# Designing a minibinder against a Knr4/Smi1-like domain

The surface covered by the binder was a target helix rich in aromatic side chains, together with neighbouring loops that offered polar groups and another exposed ring. The target was a Knr4/Smi1-like domain-containing protein from Enterobacterales, possibly just one domain of it, and the binder had 64 residues. Every structure and outcome here was computed, and none was tested experimentally.

Target sequence: MTDRAMMYQKYLYSGFSFPDSFINYVSQSELEDIEPWWLFCSSSNYVDFWCEKVRELYPERKLIPFANWRYSDDIVCFDGEDTSGNPKVYYVHAFASSGWEDRGYTDDFTEWLKIASLESARNKEERAEDDV

Starting binder: SEEIKERLRAELRRLMRGHMALLAAYDYAKENIGLTEEEEREYQREFADYDRQSKEVIRELAAQ

Here is the predicted structure of the unmutated complex.
Amino acid sequence: MTDRAMMYQKYLYSGFSFPDSFINYVSQSELEDIEPWWLFCSSSNYVDFWCEKVRELYPERKLIPFANWRYSDDIVCFDGEDTSGNPKVYYVHAFASSGWEDRGYTDDFTEWLKIASLESARNKEERAEDDV
Amino acid sequence: SEEIKERLRAELRRLMRGHMALLAAYDYAKENIGLTEEEEREYQREFADYDRQSKEVIRELAAQ
Repeated sequence: MTDRAMMYQKYLYSGFSFPDSFINYVSQSELEDIEPWWLFCSSSNYVDFWCEKVRELYPERKLIPFANWRYSDDIVCFDGEDTSGNPKVYYVHAFASSGWEDRGYTDDFTEWLKIASLESARNKEERAEDDV
Repeated sequence: SEEIKERLRAELRRLMRGHMALLAAYDYAKENIGLTEEEEREYQREFADYDRQSKEVIRELAAQ
């Protein structure tokens, strides 16, 4: 497990393991540019902050937050109760009332990353058009 | 009331964004400049203040 994945060690729920796709992604020396999505594992302080706050906000769920759409309330979390080794990824609105935070999901990290990459490309295109 | 809940959510958003910005400043200073013991204590005091305020707002939201 890489230094980035090791930041999560004390927050992993019983039976949960990160999917190989996530491990491989965060093991790269240079991550793909998916701005405005960004991963919390850029710093252990961000991992600690979000893991702790999500537990305070949604104590009845087992969520492992790993990315945010920058300047928004939207985060994505692994299903920490999923023991398959390929957990679902939930879209969570971080400040919604309990029971109203859930905004969808992808079947796994690979699907999320494909979608995030397309969203990033579209966002960069829209920004370039606004600058013209 | 919904007005009270919305005000609390806005306050929580402000607090968490401020806490994150302070974490970014702290990481940068520690890794690129260095921190004195006094500076380290001041950062930790500010982190604790943000955390205390966030916890109170979360508690108030849960009570609504």

The binder's first helix made most of the contacts. Its Met16, His19, Met20 and Leu23 lay over the target's aromatic patch of Trp38, Tyr46, Phe49 and Trp50. At one end, binder Arg9, Leu12, Arg13 and Arg17 met the target loops carrying Tyr71, Asp73, Phe95 and Ser97. At the other, binder Asp27 hydrogen-bonded to target Ser43 and Asn45. From the second helix, Asp51, Lys55 and Ile58 faced the target's Lys53, Glu56 and Leu57.

All edits were to the binder, and each variant was built on and compared with the running best, initially the starting design.

## The polar rim

Variant 1 combined R17T, Y26E and D51E, and computed binding went down sharply. In the first helix, binder Arg17 had hydrogen-bonded to the backbone of target Tyr71 and formed a salt bridge with Asp73, while Tyr26 had grazed target Asn45. Neither replacement held a steady contact. In the second helix, Glu51 kept the salt bridge to target Lys53, but binder Lys55 lost its bridge to Glu56. Threonine was probably too short to stand in for arginine, although the three edits could not be separated here.

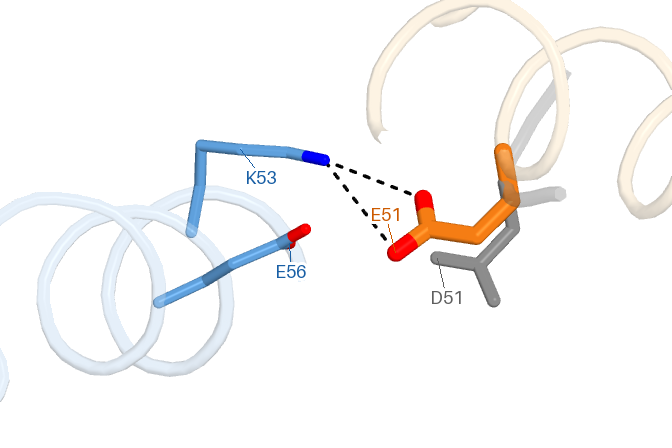
D51E beside target Lys53 and Glu56, with the old side chain in gray, the new one in orange and target residues in blue. Throughout, dashed lines are the polar contacts of just the one model drawn; the text goes by what most predictions agree on, which may be fewer bonds.

With D51E alone, in variant 2, the modelled interaction got weaker. Like the aspartate, the glutamate paired with target Lys53 and sat near the like-charged Glu56. The only other change was that binder Lys55 no longer lay close to target Lys53, which should hardly be a penalty. The contacts did not explain the drop, but keeping the charge was evidently not enough.

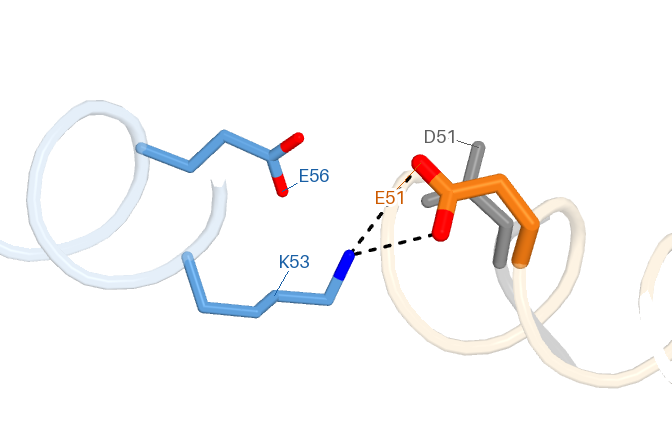
D51E with target Lys53 and Glu56.

Variant 3, Y26S, left computed binding about level. Binder Tyr26 had only brushed target Asn45, and serine made no lasting contact, so the large ring seemed to contribute little. The starting design remained the running best.

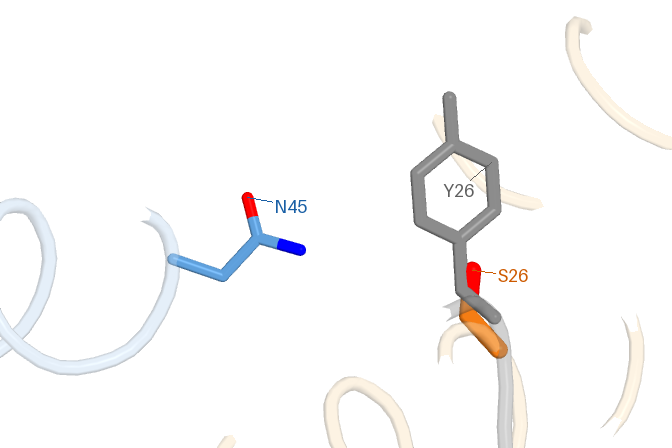
Y26S next to target Asn45.

## The Asp73 and Phe95 loops and the adjoining aromatic patch

R13M and I58K came together in variant 4, and the modelled interaction got much weaker. Binder Arg13, in the first helix, had packed against target Asp73 and Phe95 and formed a salt bridge with the aspartate. Ile58, in the second, had rested on target Glu56 and Leu57. The variant could not be placed reliably on the target, so its new contacts were unknown. Removing one charge or putting another beside a leucine might each have contributed.

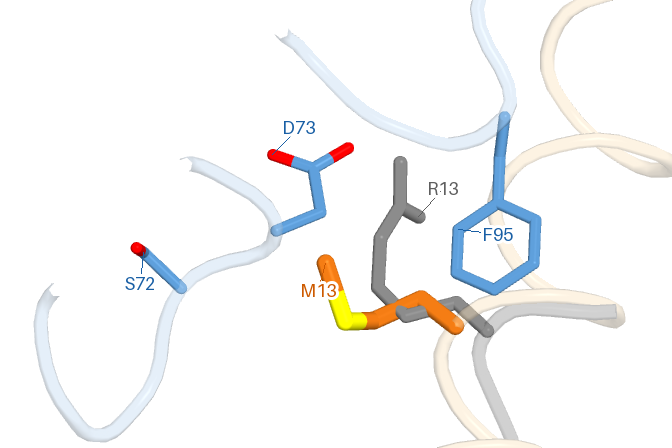
R13M with target Ser72, Asp73 and Phe95.

Computed binding went down for variant 5, which carried R13L and R17Q. Binder Leu13 lay against target Ser72, Asp73 and Phe95, and Gln17 preserved the hydrogen bond to the Tyr71 backbone. Neither neutral side chain could form a salt bridge, however, which left target Asp73 without a positive partner and may have been the cost. Binder Ile58 also slipped off target Glu56.

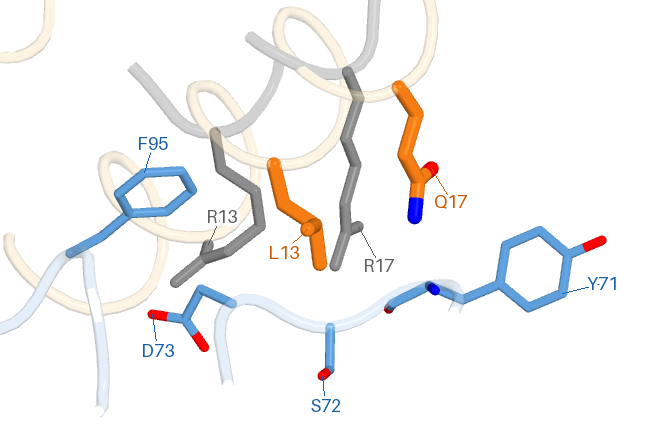
R13L and R17Q with target Tyr71, Ser72, Asp73 and Phe95.

Variant 6 paired R13N with S54I, and computed binding went down a long way. Binder Asn13 still touched target Phe95 and replaced the salt bridge to Asp73 with a hydrogen bond. In the second helix, Ile54 packed against target Lys53, which serine had only skimmed. These modest changes did not account for so large a loss, and neither edit was tested alone.

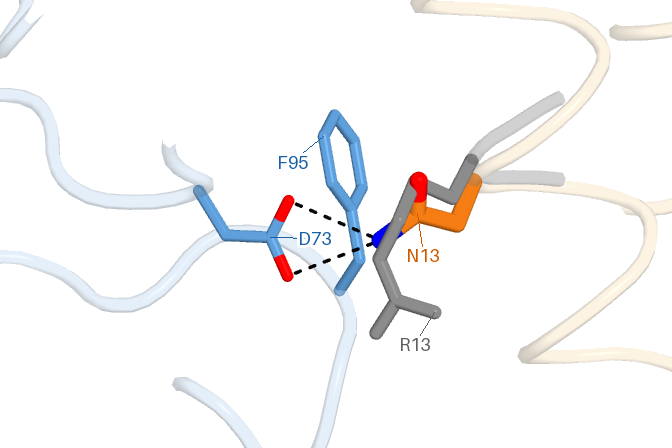
R13N with target Asp73 and Phe95.

The edits in variant 7 were M16L, M20Y and I58T, and the modelled interaction got far weaker, with no dependable binding position. Binder Met16 had contacted target Phe49, Trp50, Lys53 and Phe95, while Met20 had lain against Trp38, Tyr46, Phe49 and Trp50. Methionine can bend to fit between rings, so a branched leucine or bulky tyrosine may have fitted poorly. Threonine also offered less hydrophobic surface than binder Ile58 had presented to target Leu57.

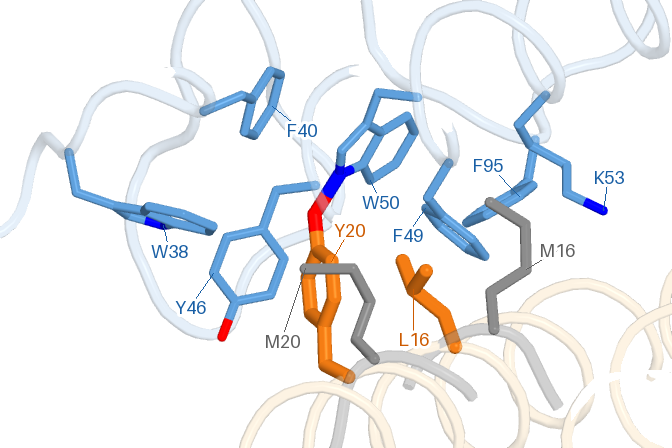
M20Y and M16L among target Trp38, Phe40, Tyr46, Phe49, Trp50, Lys53 and Phe95.

Variant 8 reversed a charge with R13E, and computed binding hardly moved. Binder Glu13 kept the packing on target Phe95 but put a negative charge near Asp73, where there had been a salt bridge. Binder Met16 gained a contact with target Leu57. The bridge from position 13 therefore looked dispensable, perhaps because binder Arg17 still paired with Asp73. Its loss alone was an unlikely explanation for the earlier drops.

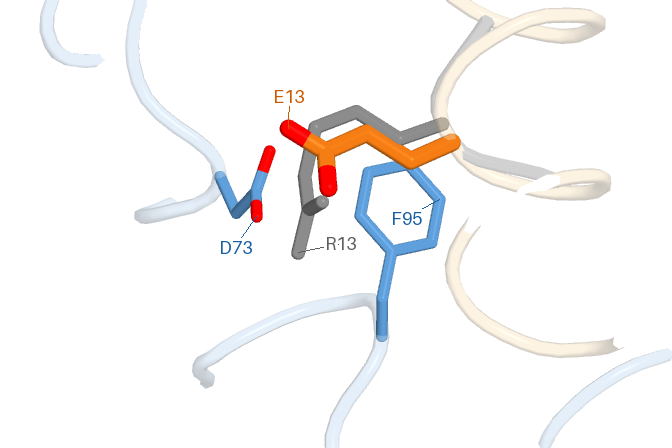
R13E with target Asp73 and Phe95.

The modelled interaction was also essentially unchanged by R9M, in variant 9. Early in the first helix, binder Arg9 had hydrogen-bonded to target Ser97 and the Phe95 backbone. Methionine instead packed against target Phe95 and Ala96, apparently an even trade of polar for nonpolar contact.

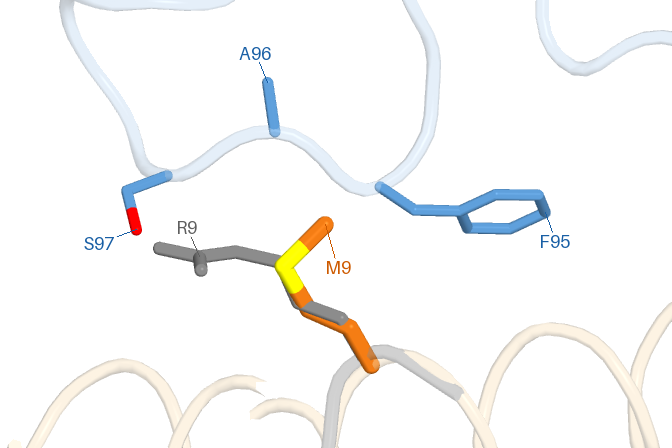
R9M with target Phe95, Ala96 and Ser97.

Variant 10 made two conservative edits, M16L and I58L, and computed binding went down steeply. Binder Leu16 retained target Phe49, Lys53 and Phe95 but no longer reached Trp50. Binder Leu58 retained target Glu56 but lost Leu57. Each edit gave up a hydrophobic partner, suggesting that shape mattered as well as greasiness, though their shares of the loss were unknown. The starting design was still the running best.

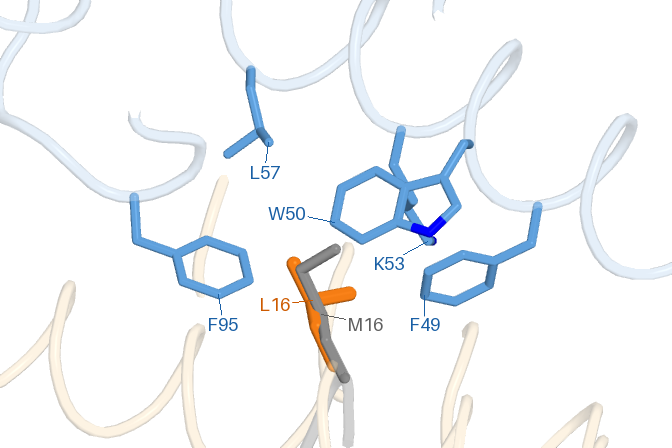
M16L with target Phe49, Trp50, Lys53, Leu57 and Phe95.

## The Ser43 and Asn45 edge and the target helix

In variant 11, D27L and L35I, the modelled interaction got stronger. Binder Leu27, late in the first helix, exchanged the aspartate's hydrogen bonds to target Ser43 and Asn45 for packing on Asn45 and Tyr46. Position 35, in a binder loop, had no steady target contact before or after. The gain could have come from the new packing or from an indirect effect of the loop edit. Both were carried into the new running best.

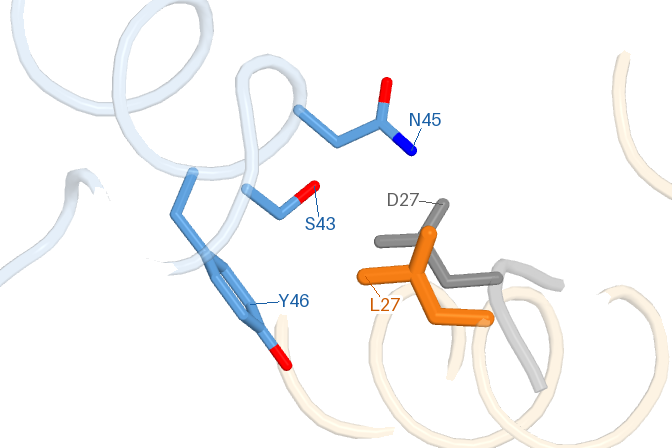
D27L with target Ser43, Asn45 and Tyr46.

Variant 12 introduced R13N, M20F and L23N, and computed binding went down heavily. No trustworthy pose emerged. Binder Leu23 had covered target Asn45, Tyr46 and Phe49, a largely aromatic surface that a small polar asparagine would be expected to suit poorly. A rigid ring replacing binder Met20 may have crowded the same patch, and Arg13's pairing with target Asp73 was removed too. No single edit could be blamed.

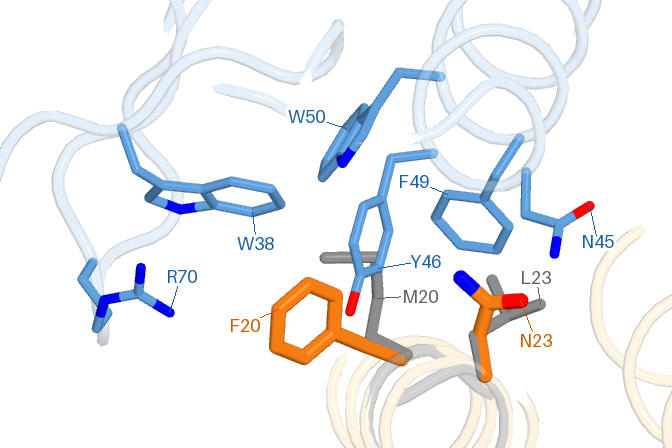
M20F and L23N, overlaid on the earlier design's pose, with target Trp38, Asn45, Tyr46, Phe49, Trp50 and Arg70.

L27S, in variant 13, made the modelled interaction weaker. Where binder Leu27 had packed against target Asn45 and Tyr46, serine only grazed Ser43 and Asn45. It seemed too short to supply either the leucine's packing or the hydrogen bonds of the original aspartate.

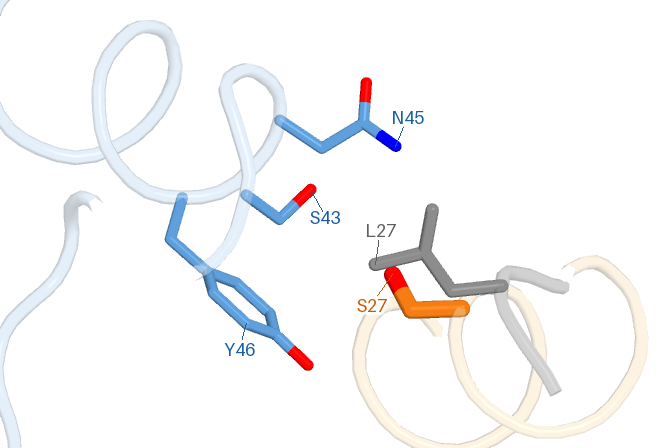
L27S with target Ser43, Asn45 and Tyr46.

For variant 14, M16F and M20L, computed binding stayed about the same. Binder Phe16 kept the methionine's contacts with target Phe49, Trp50, Lys53 and Phe95 and extended to Leu57. Binder Leu20 held on to target Tyr46, Phe49 and Trp50 but lost Trp38. A gain may have offset a loss, or both edits may have been neutral. Neither was carried forward from this variant.

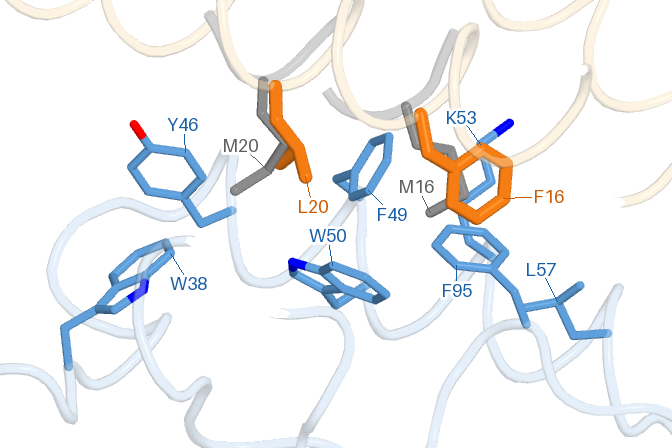
M16F and M20L with target Trp38, Tyr46, Phe49, Trp50, Lys53, Leu57 and Phe95.

Variant 15 combined M16F with L23I and D49S, and computed binding went up. Binder Phe16 again added target Leu57 to the methionine's partners, and Ile23 covered target Asn45, Tyr46 and Phe49 as leucine had. Binder position 49, in the second helix, made no steady target contact as either residue, while Leu27 lost touch with target Asn45. A broader ring among the target's aromatics was a plausible source of the gain, but it was never isolated. All three edits entered the running best.

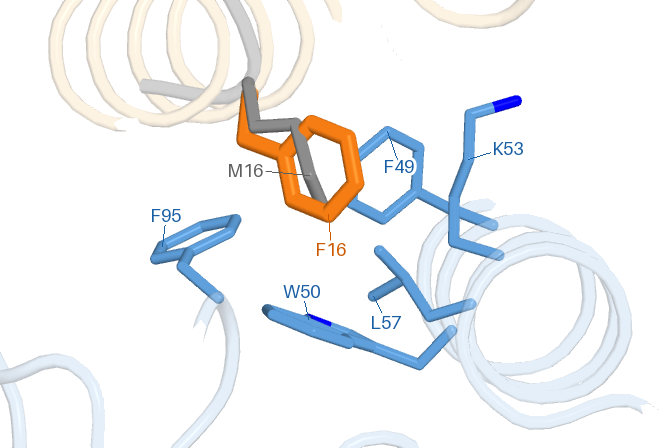
M16F with target Phe49, Trp50, Lys53, Leu57 and Phe95.

Variant 16, L27N, left the modelled interaction about as strong as before. In the running best, binder Leu27 lay against target Ser43 and Tyr46. Asparagine replaced that packing with hydrogen bonds to target Ser43 and Asn45, which seemed to be worth about as much. Leucine stayed.

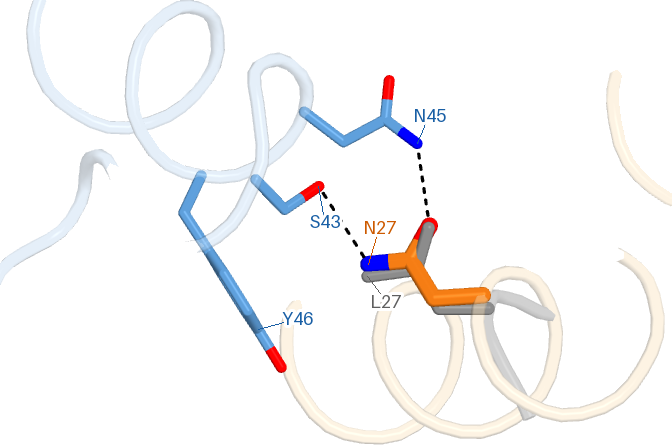
L27N with target Ser43, Asn45 and Tyr46.

Variant 17 restored the original residue with L27D, and computed binding went up, making it the running best. Binder Asp27 gave up the leucine's packing and hydrogen-bonded to target Ser43 and Asn45. Along the same helix, Arg9 gained packing on target Phe95, Arg17 regained its bond to the Tyr71 backbone, and Met20 gained a backbone hydrogen bond with Tyr46.

Asparagine had reached the same partners without a gain, so the charged carboxylate may have accepted stronger hydrogen bonds and seated the helix better. The result also cautioned against crediting leucine for variant 11, where L35I had changed too, although the rest of the binder had since been edited.

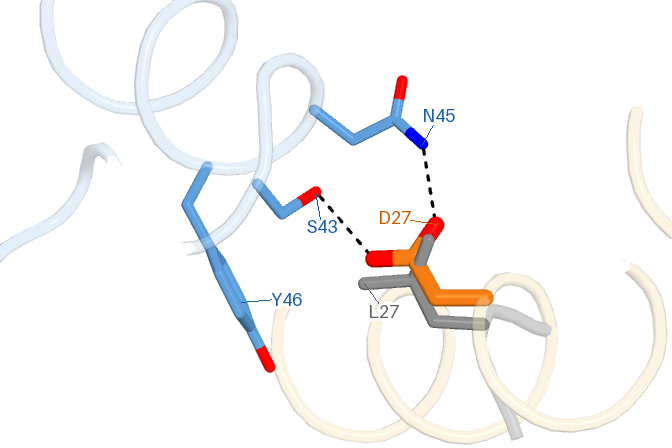
L27D with target Ser43, Asn45 and Tyr46.

## The Phe95 and Lys53 flanks

With L12F, R13K and D51Y, in variant 18, the modelled interaction got much weaker, and the binder's placement became too uncertain to read contacts from. Binder Leu12 and Arg13 had both leaned on target Phe95, and Asp51 had paired with target Lys53. Lysine kept the positive charge, but phenylalanine added bulk beside the target loop and tyrosine removed the acid facing Lys53. Any of these could have contributed, and none was kept.

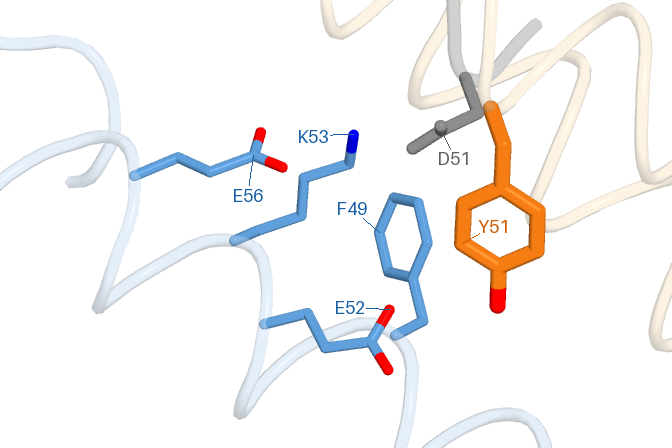
D51Y with target Phe49, Glu52, Lys53 and Glu56.

## The whole interface

The best design overall was variant 17. It differed from the start by M16F, L23I, L35I and D49S, with a confidently modelled interface and much stronger predicted binding.

Final binder: SEEIKERLRAELRRLFRGHMALIAAYDYAKENIGITEEEEREYQREFASYDRQSKEVIRELAAQ

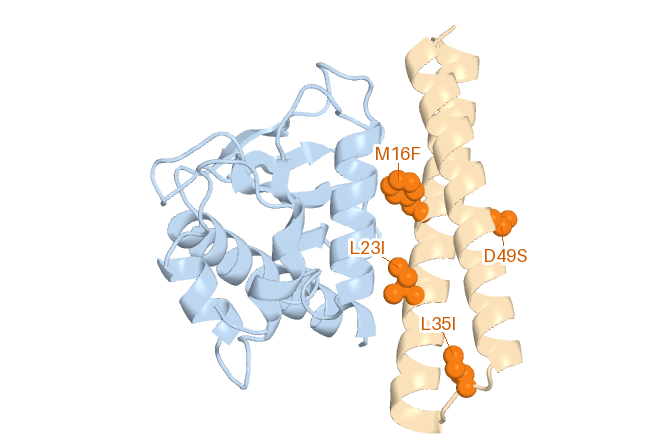
The final complex, with the target in pale blue, the binder in pale orange and side chains that differ from the start as orange spheres.

The predictions favored a hydrophobic stripe on the binder's first helix laid over target Tyr46, Phe49, Trp50 and Phe95. This meant leucine at binder position 12, phenylalanine at 16, histidine at 19, methionine at 20 and isoleucine at 23, although His19 was never varied. Position 16 appeared to need enough reach to touch target Trp50. Variants with leucine at 16, an aromatic at 20 or asparagine at 23 all had much weaker computed binding, always alongside other edits.

Around that stripe, the predictions favored Asp27 for hydrogen bonding to target Ser43 and Asn45, and Arg17 for the target's Tyr71 backbone and Asp73. On the second helix they favored Asp51 facing target Lys53 and Ile58 against target Leu57. The clearest single edits to avoid were serine at 27 and glutamate at 51. Binder positions 9, 13 and 26 each tolerated a very different side chain, while Ile35 and Ser49 came along with improvements without steadily touching the target.